Engineer: The target is a DUF6471 domain-containing protein from an unclassified Phenylobacterium.

Target sequence: MQNWTDMPHRIIRTEMTKRGINYAGLVERFARIGIIENERSLRNKVARSTFSATFMLQCMVAMDMMVLDLGGYEMPQPAGPIIAGE

Starting minibinder sequence: MFETFEEFEAWAESVSVPPRVRRLAIRMVEVASNFLRRVEEAEGGDSEEAREMRRFAREVFRSALREAGRLLDDYLRNQ

A model of the two together, with the target as the first chain:
């Protein structure tokens, strides 16, 4: 069964891997957008089962996630087709 | 106050802030808007989990509007 509750965690970890960004690198990227974090704090936040909307936003901006292909994150299978752009 | 990325972008282009601050604010809302759109395009599931992901993506977008708006407002107030 697909589990959407892990989806934000899986998205962020997958994007870090695709971009070759470890947690030290994520600290550096957070700093570039004006957010001071440390490696231990980021590791803990990404590992949590509860993912705040603010933290998700911060990660997405820090890694410049402007183009997303959700097919690569094993999204839950919809009952109907994916409607591109509606 | 803003409902769409396009409304926010129009306002962000109209205010007097440094270009780097404007670009960051627009980027925040744009990435959140794209995420929400992709999550909504993946609809078709009626599970509680799918509905929760759509709610989360909307919350991310609202958070982006709020935070990017504060970023620009902070610079405008410090003039």
């Amino acid at each position: 069964m697909q589990n959407w509750t892990d989806m934000p965690h899986r998205i962020i970890r997958t994007e870090m891997t695709k971009r070759g960004i470890n947690y030290a690198g994520l600290v550096e990227r957070f700093a570039r957008i004006g957010i001071i974090e440390n490696e231990r704090s980021l590791r803990n936040k990404v590992a949590r089962s509860t993912f705040s909307a603010t933290f998700m936003l911060q990660c997405m901006v820090a890694m410049d996630m402007m183009v997303l292909d959700l097919g690569g994150y094993e999204m839950p299978q919809p009952a109907g087709p994916i409607i591109a752009g509606e | 106050m803003f409902e769409t990325f396009e409304e926010f972008e129009a306002w962000a282009e109209s205010v007097s802030v440094p270009p780097r601050v404007r670009r960051l604010a627009i980027r925040m809302v744009e990435v959140a808007s794209n995420f929400l759109r992709r999550v909504e395009e993946a609809e078709g599931g009626d599970s509680e989990e799918a509905r929760e992901m759509r709610r989360f993506a909307r919350e991310v977008f609202r958070s982006a509007l709020r935070e990017a708006g504060r970023l620009l407002d902070d610079y405008l107030r410090n003039q």

Analyst: Every structure and outcome here is computed by a model, not measured.

Engineer: The first design has asparagine in place of the binder's Arg38, a second-helix residue that hydrogen-bonds to the target's Leu68 backbone and rests against Leu70. What happens?

Analyst: Predicted binding is about the same, so the starting design remains the current lead. Asparagine keeps both interactions, and the binder's Val39 now meets Leu70 too. Arginine's length and charge seem dispensable.

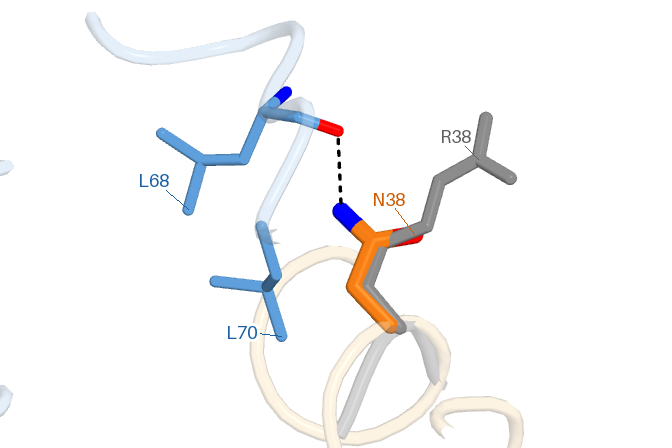
Asparagine in place of Arg38 near the target's Leu68 and Leu70, with the old side chain gray, the new one orange and target residues blue. In every panel, a dashed line is a polar contact in that particular model; the text counts only contacts that most of the models share.

Engineer: What about proline in place of Gly44, a binder loop residue with no steady target contact?

Analyst: It ranks about level and is not kept. Proline makes no steady contact either, and the binder's Ala50 loses the target's Trp4. The loop apparently tolerates a stiffer residue.

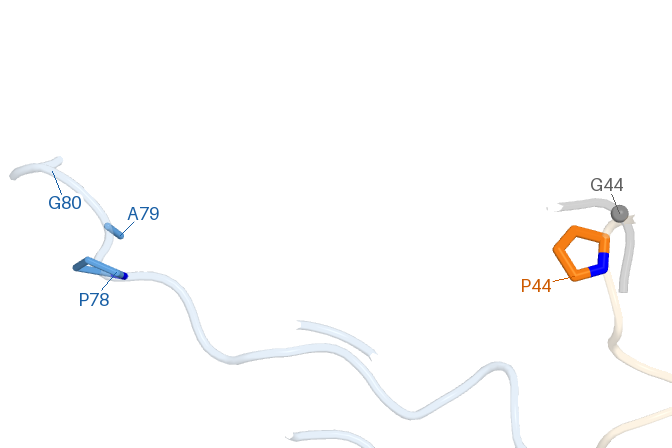
Proline in place of Gly44, with the target's Pro78, Ala79 and Gly80.

Engineer: And tyrosine in place of the binder's Arg38, which touches the target's Leu68 and Leu70?

Analyst: The prediction hardly changes, and the current lead stays. Tyrosine finds no lasting contact, the binder shifts, and its Ala50 leaves the target's Trp4. Losing the hydrogen bond at so little cost suggests it contributes little.

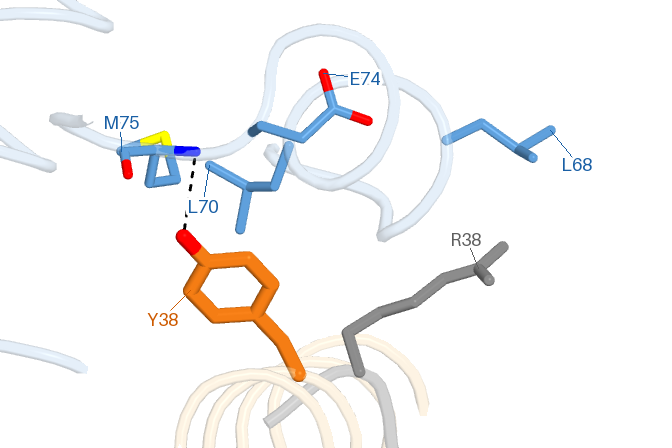
Tyrosine in place of Arg38, with the target's Leu68, Leu70, Glu74 and Met75.

Engineer: In the binder's third helix, Val60 sits against the target's Ala53, Met56 and Leu57. How does proline in place of Val60 fare?

Analyst: It comes out far behind in the prediction, with no reliable bound arrangement. Proline lacks the backbone amide hydrogen a helix needs, so it probably distorts the helix just where it meets a hydrophobic patch.

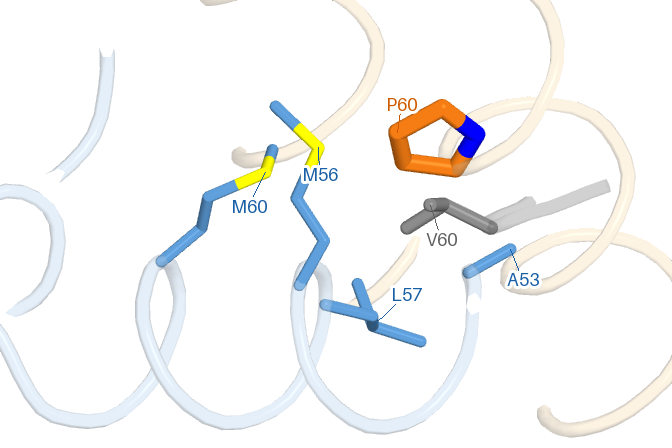
Proline in place of Val60, with the target's Ala53, Met56, Leu57 and Met60.

Engineer: Next is proline in place of Glu30, in the binder's second helix, where the glutamate lies against the target's Met66.

Analyst: Predicted binding is much weaker. Proline has no steady contact, and the binder's Asn34, a turn along, loses its hydrogen bond to the Met66 backbone. That points to a disturbed helix as well as a missing side chain.

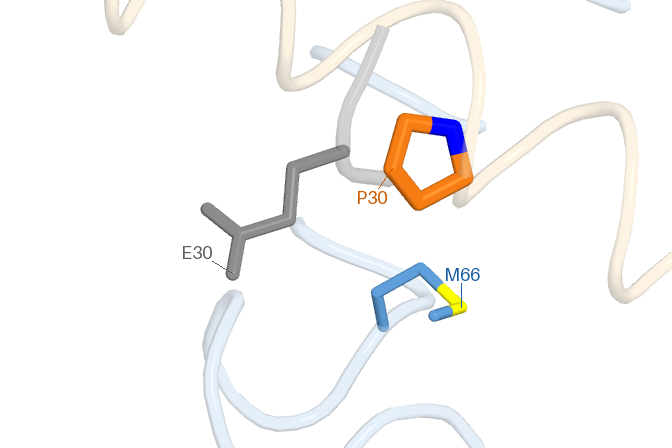
Proline in place of Glu30, with the target's Met66.

Engineer: Now the binder takes tyrosine in place of Val31, leucine in place of Gly44 and isoleucine in place of Phe56. Val31 touches the target's Met60 and Met66, Gly44 has no steady partner, and Phe56 reaches the target's Pro8, Phe51, Ser52, Ala53 and Met56.

Analyst: This design ranks far worse, and the model cannot place it confidently. Tyrosine may crowd the space valine fills, and isoleucine may cover less than phenylalanine's ring, but no single replacement can be blamed.

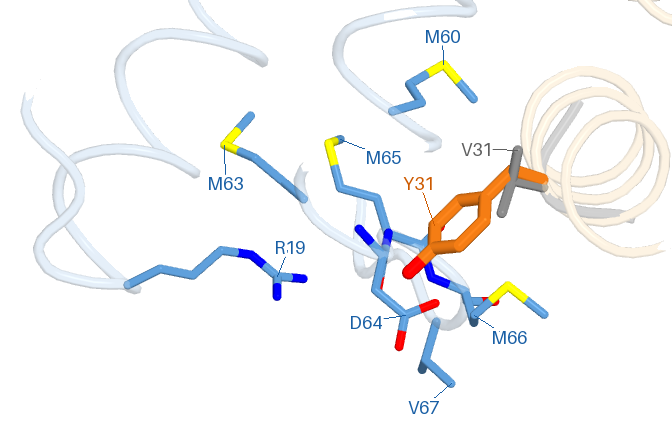
Tyrosine in place of Val31, with the variant laid onto the earlier pose near the target's Met60, Asp64, Met65 and Met66.

Engineer: What about valine in place of Glu43, phenylalanine in place of Ala50 and tyrosine in place of Met53? The binder's loop residue Glu43 has no steady contact. In its third helix, Ala50 touches the target's Trp4, and Met53 touches Trp4, Met7 and Pro8.

Analyst: The design is predicted to bind more weakly. Neither valine nor phenylalanine engages the target, while tyrosine keeps Trp4 and Met7 and trades Pro8 for Pro76. The added bulk may fit poorly, though the individual effects are inseparable.

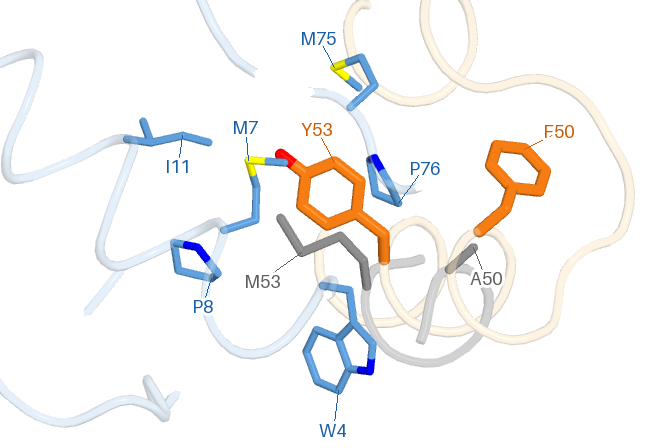
Tyrosine in place of Met53 and phenylalanine in place of Ala50, with the target's Trp4, Met7, Pro8 and Pro76.

Engineer: Suppose the only replacement is aspartate in place of the binder's Met53, the residue against the target's Trp4, Met7 and Pro8.

Analyst: That ranks much worse. The binder moves, aspartate touches only the target's Thr5, and the binder's Ala50 loses Trp4. A short, charged side chain is probably costly to bury against this nonpolar surface.

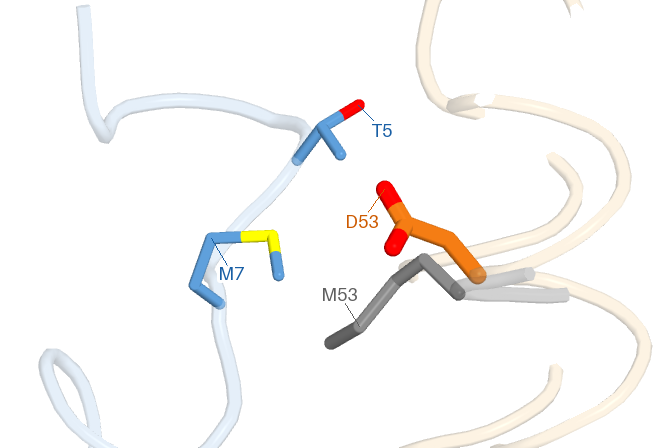
Aspartate in place of Met53, with the old binder laid onto the new pose near the target's Thr5 and Met7.

Engineer: Ser63, in the binder's third helix, only grazes the target's Thr54 and Leu57. What does threonine in place of Ser63 do?

Analyst: It comes out ahead in the prediction and becomes the current lead. The pose shifts, and threonine brushes the target's Ala53 as well as Thr54 and Leu57. Its extra methyl may suit this largely nonpolar edge, but such light contacts do not fully explain the gain.

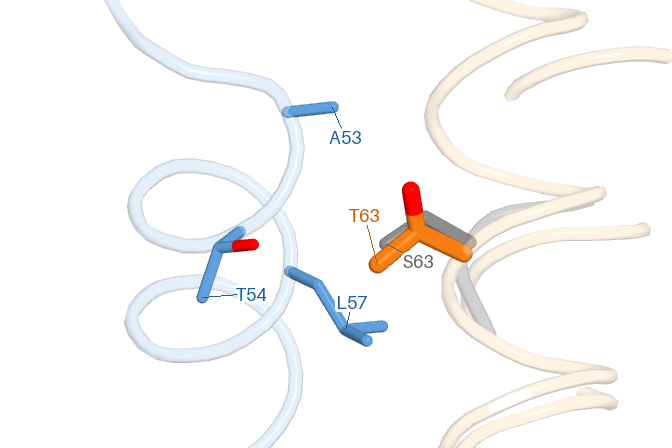
Threonine in place of Ser63, with the target's Ala53, Thr54 and Leu57.

Engineer: With Thr63 carried forward, how about tyrosine in place of Glu59, a third-helix binder residue resting on the target's Ala53?

Analyst: Predicted binding is weaker. The binder shifts, and tyrosine still touches just Ala53. The ring finds no new partner, though the contacts leave the loss itself unexplained.

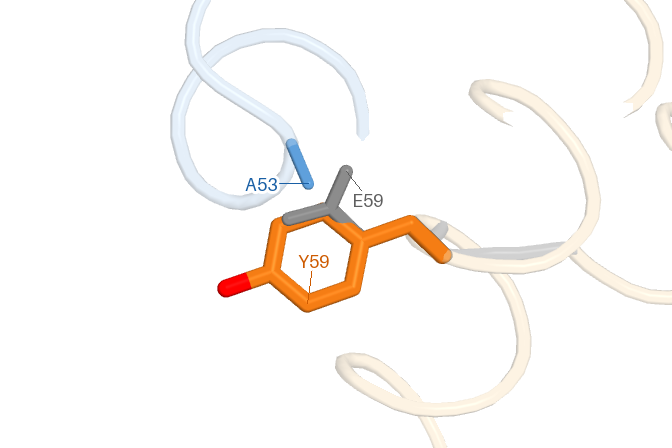
Tyrosine in place of Glu59, with the target's Ala53.

Engineer: And proline in place of Glu41, late in the binder's second helix and without a steady target contact?

Analyst: It ranks worse than the current lead. Proline makes no contact either, yet the pose changes. The likely cause is indirect, through a distorted helix end.

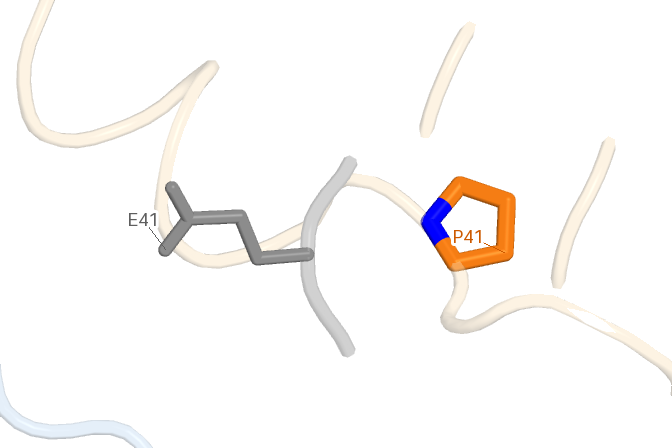
Proline in place of Glu41, with the old binder laid onto the new pose and no target residue close enough to draw.

Engineer: The next design has glycine in place of Ala50, threonine in place of Met53 and arginine in place of Glu59. Those binder residues touch, respectively, the target's Trp4, its Trp4, Met7 and Pro8, and its Ala53.

Analyst: It comes out behind in the prediction. Glycine only skims Trp4, threonine keeps Trp4 and Met7 but loses Pro8, and arginine stays on Ala53. The binder's Phe35 gains the target's Met7. Thinner packing around Trp4 and glycine's poor helix propensity are plausible causes, but neither is isolated.

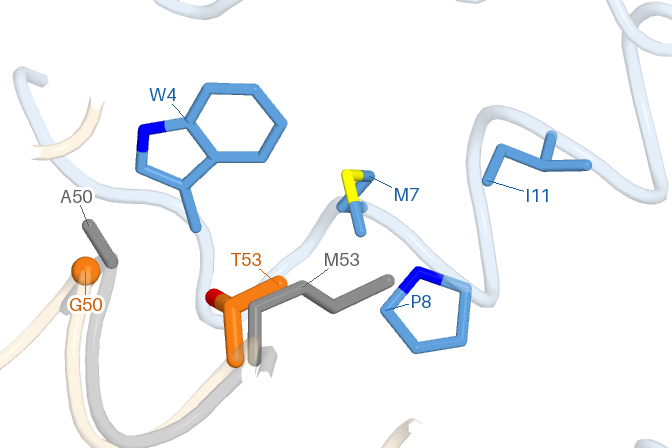
Threonine in place of Met53 and glycine in place of Ala50, with the target's Trp4, Met7, Pro8 and Ile11.

Engineer: What about phenylalanine in place of Glu43, the binder loop residue that has no steady partner?

Analyst: Predicted binding is essentially unchanged, so the current lead stays. The pose shifts, the ring reaches the target's Met7, and the binder's Glu52 and Phe56 pick up the target's Trp4. New contacts evidently do not guarantee a better prediction.

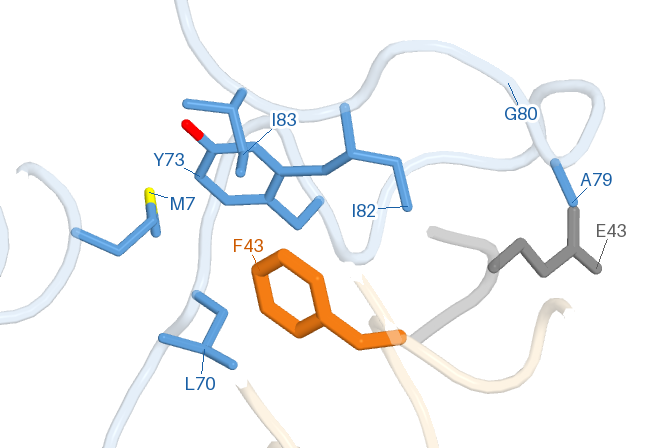
Phenylalanine in place of Glu43, with target residues including Met7, Leu70 and Tyr73.

Engineer: Leu24, in the binder's second helix, leans on the target's Ile33. How does methionine in place of Leu24 compare?

Analyst: The two rank about equally, and leucine stays. Methionine keeps Ile33 and also reaches the target's Val61. Either hydrophobic side chain seems adequate here.

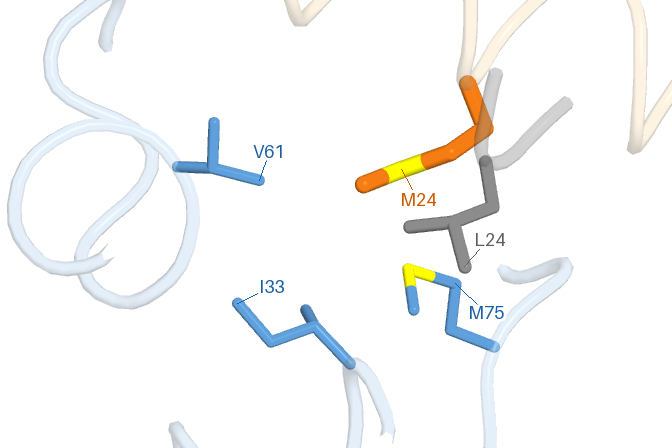
Methionine in place of Leu24, with the target's Ile33, Val61 and Met75.

Engineer: Then comes isoleucine in place of Ala32, a second-helix binder residue in faint contact with the target's Leu57 and Met60.

Analyst: The design is predicted to bind far more weakly. Isoleucine presses against both residues and the binder's Thr63 settles on Leu57, but the pose shifts and the binder's Leu24 loses the target's Ile33. The branched side chain probably acts as a wedge where only a small one fits.

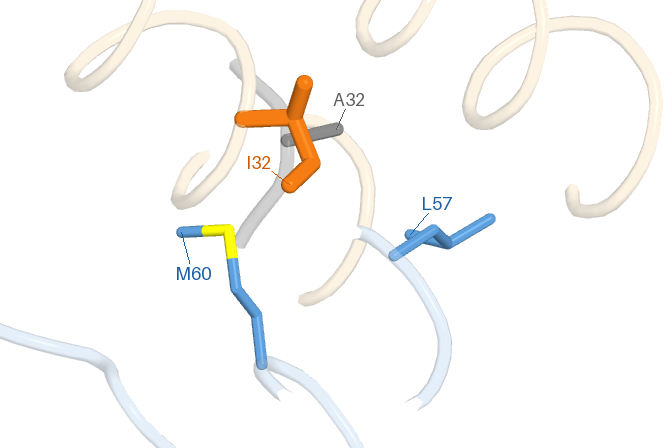
Isoleucine in place of Ala32, with the target's Leu57 and Met60.

Engineer: In the current lead, the binder's Arg38 only brushes the target's Leu68 and Leu70. What about alanine in place of Arg38?

Analyst: Predicted binding is stronger, and this becomes the current lead. The binder shifts and alanine nestles against Leu70. A very small side chain may let the helix settle closer, which would fit the lack of gain from the larger asparagine and tyrosine, although those sit in the starting design.

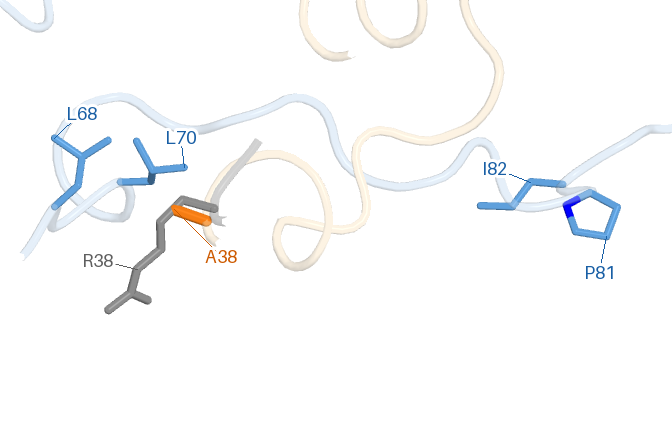
Alanine in place of Arg38, with the target's Leu68, Leu70, Pro81 and Ile82.

Engineer: On top of Thr63 and Ala38, the binder gets phenylalanine in place of Glu43, phenylalanine in place of Met53 and tryptophan in place of Tyr75. Met53 now touches the target's Trp4 and Met7, while Glu43 and the third helix's Tyr75 have no steady contact.

Analyst: This design ranks better and takes over as the current lead. Phe43 lies against the target's Met7, Leu70, Tyr73 and Met75, and Phe53 against its Trp4, Met7 and Met75. The binder's Trp75 makes no steady contact. Elsewhere, the binder's Arg27, Glu49 and Glu52 gain the target's Met66, Met75 and Trp4 respectively, while its Ala50 loses Trp4.

The two rings plausibly form a hydrophobic cluster with the target's methionines. Still, Phe43 alone gives no gain in an earlier design, so the credit belongs to the set.

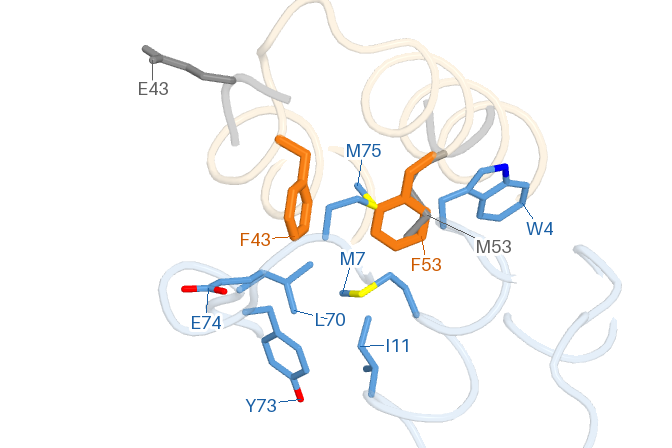
Phenylalanine in place of both Met53 and Glu43, with the target's Trp4, Met7, Leu70, Tyr73 and Met75.

Engineer: From there, what about tyrosine in place of Phe43, glycine in place of Glu52 and methionine in place of Phe53? The binder's rings have the contacts you just describe, and its Glu52 rests on the target's Trp4.

Analyst: The design comes out behind in the prediction. Tyrosine retains only the target's Met75, methionine keeps Trp4 and Met7 but loses Met75, and glycine scarcely reaches Trp4. The binder's Val39 gains the target's Leu70. The cluster appears to loosen, perhaps because tyrosine's hydroxyl resists burial, but any of the replacements could contribute.

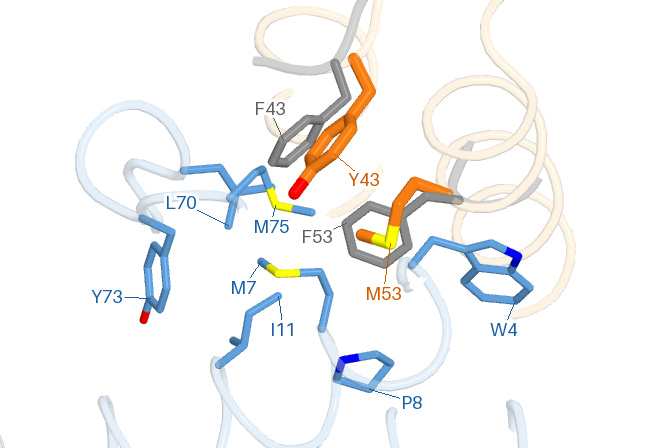
Tyrosine in place of Phe43 and methionine in place of Phe53, with the target's Trp4, Met7, Leu70, Tyr73 and Met75.

Engineer: And serine in place of the binder's Ala38, which now sits against the target's Leu68 and Leu70?

Analyst: It ranks about the same, so alanine stays. Serine hydrogen-bonds to the Leu68 backbone and keeps Leu70, which the binder's Val39 also reaches. Again, small size seems to matter more than that hydrogen bond.

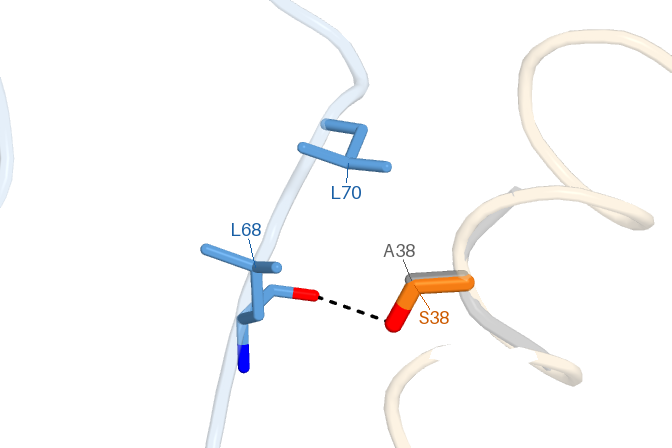
Serine in place of Ala38, with the target's Leu68 and Leu70.

Engineer: Which design is best overall?

Analyst: The one carrying Ala38, Phe43, Phe53, Thr63 and Trp75. It ranks far better than the start, and its interface is predicted with confidence.

Final sequence: MFETFEEFEAWAESVSVPPRVRRLAIRMVEVASNFLRAVEEAFGGDSEEAREFRRFAREVFRTALREAGRLLDDWLRNQ

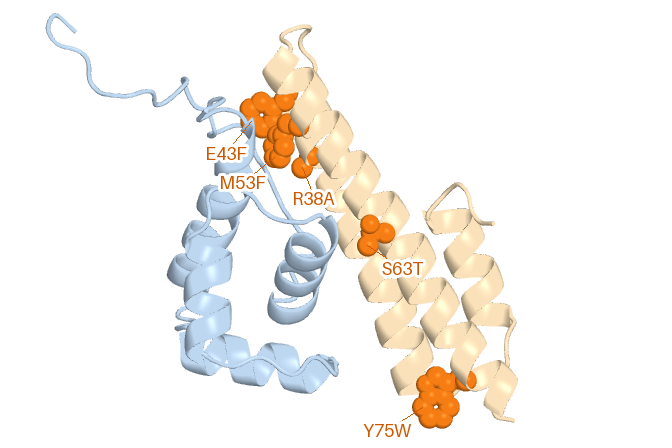
The whole final complex, with the target pale blue, the binder pale orange and side chains that differ from the start as orange spheres.

Engineer: So what does this target want from a binder?

Analyst: The predictions favor two intact helices presenting a mostly hydrophobic face. On the binder's second helix, Leu24, Met28, Val31 and Phe35 cover the target's Ile33, Met56, Met60, Val61, Met66 and Leu68. Alongside them, the binder's Arg27 forms a salt bridge with the target's Asp64, and its Asn34 hydrogen-bonds to the target's Met66 backbone. On the third helix, Phe56 spans the target's Trp4, Pro8 and Phe51 region, while Val60 and Ala64 meet its Leu57. Most of these positions are never varied alone, so their roles are inferred from the modelled structure.

The predictions also favor phenylalanines at binder positions 43 and 53, around the target's Met7 and Met75, though they help as part of a set that includes Trp75. Position 38 does best with alanine or serine, position 63 prefers threonine to serine, and position 24 accepts leucine or methionine.

They disfavor proline in the contacting helices, a bulky branched residue at binder position 32, aspartate at 53 and tyrosine at 59. Added bulk or an extra hydrogen bond is not enough on its own: each side chain needs to fit without displacing the rest of the interface.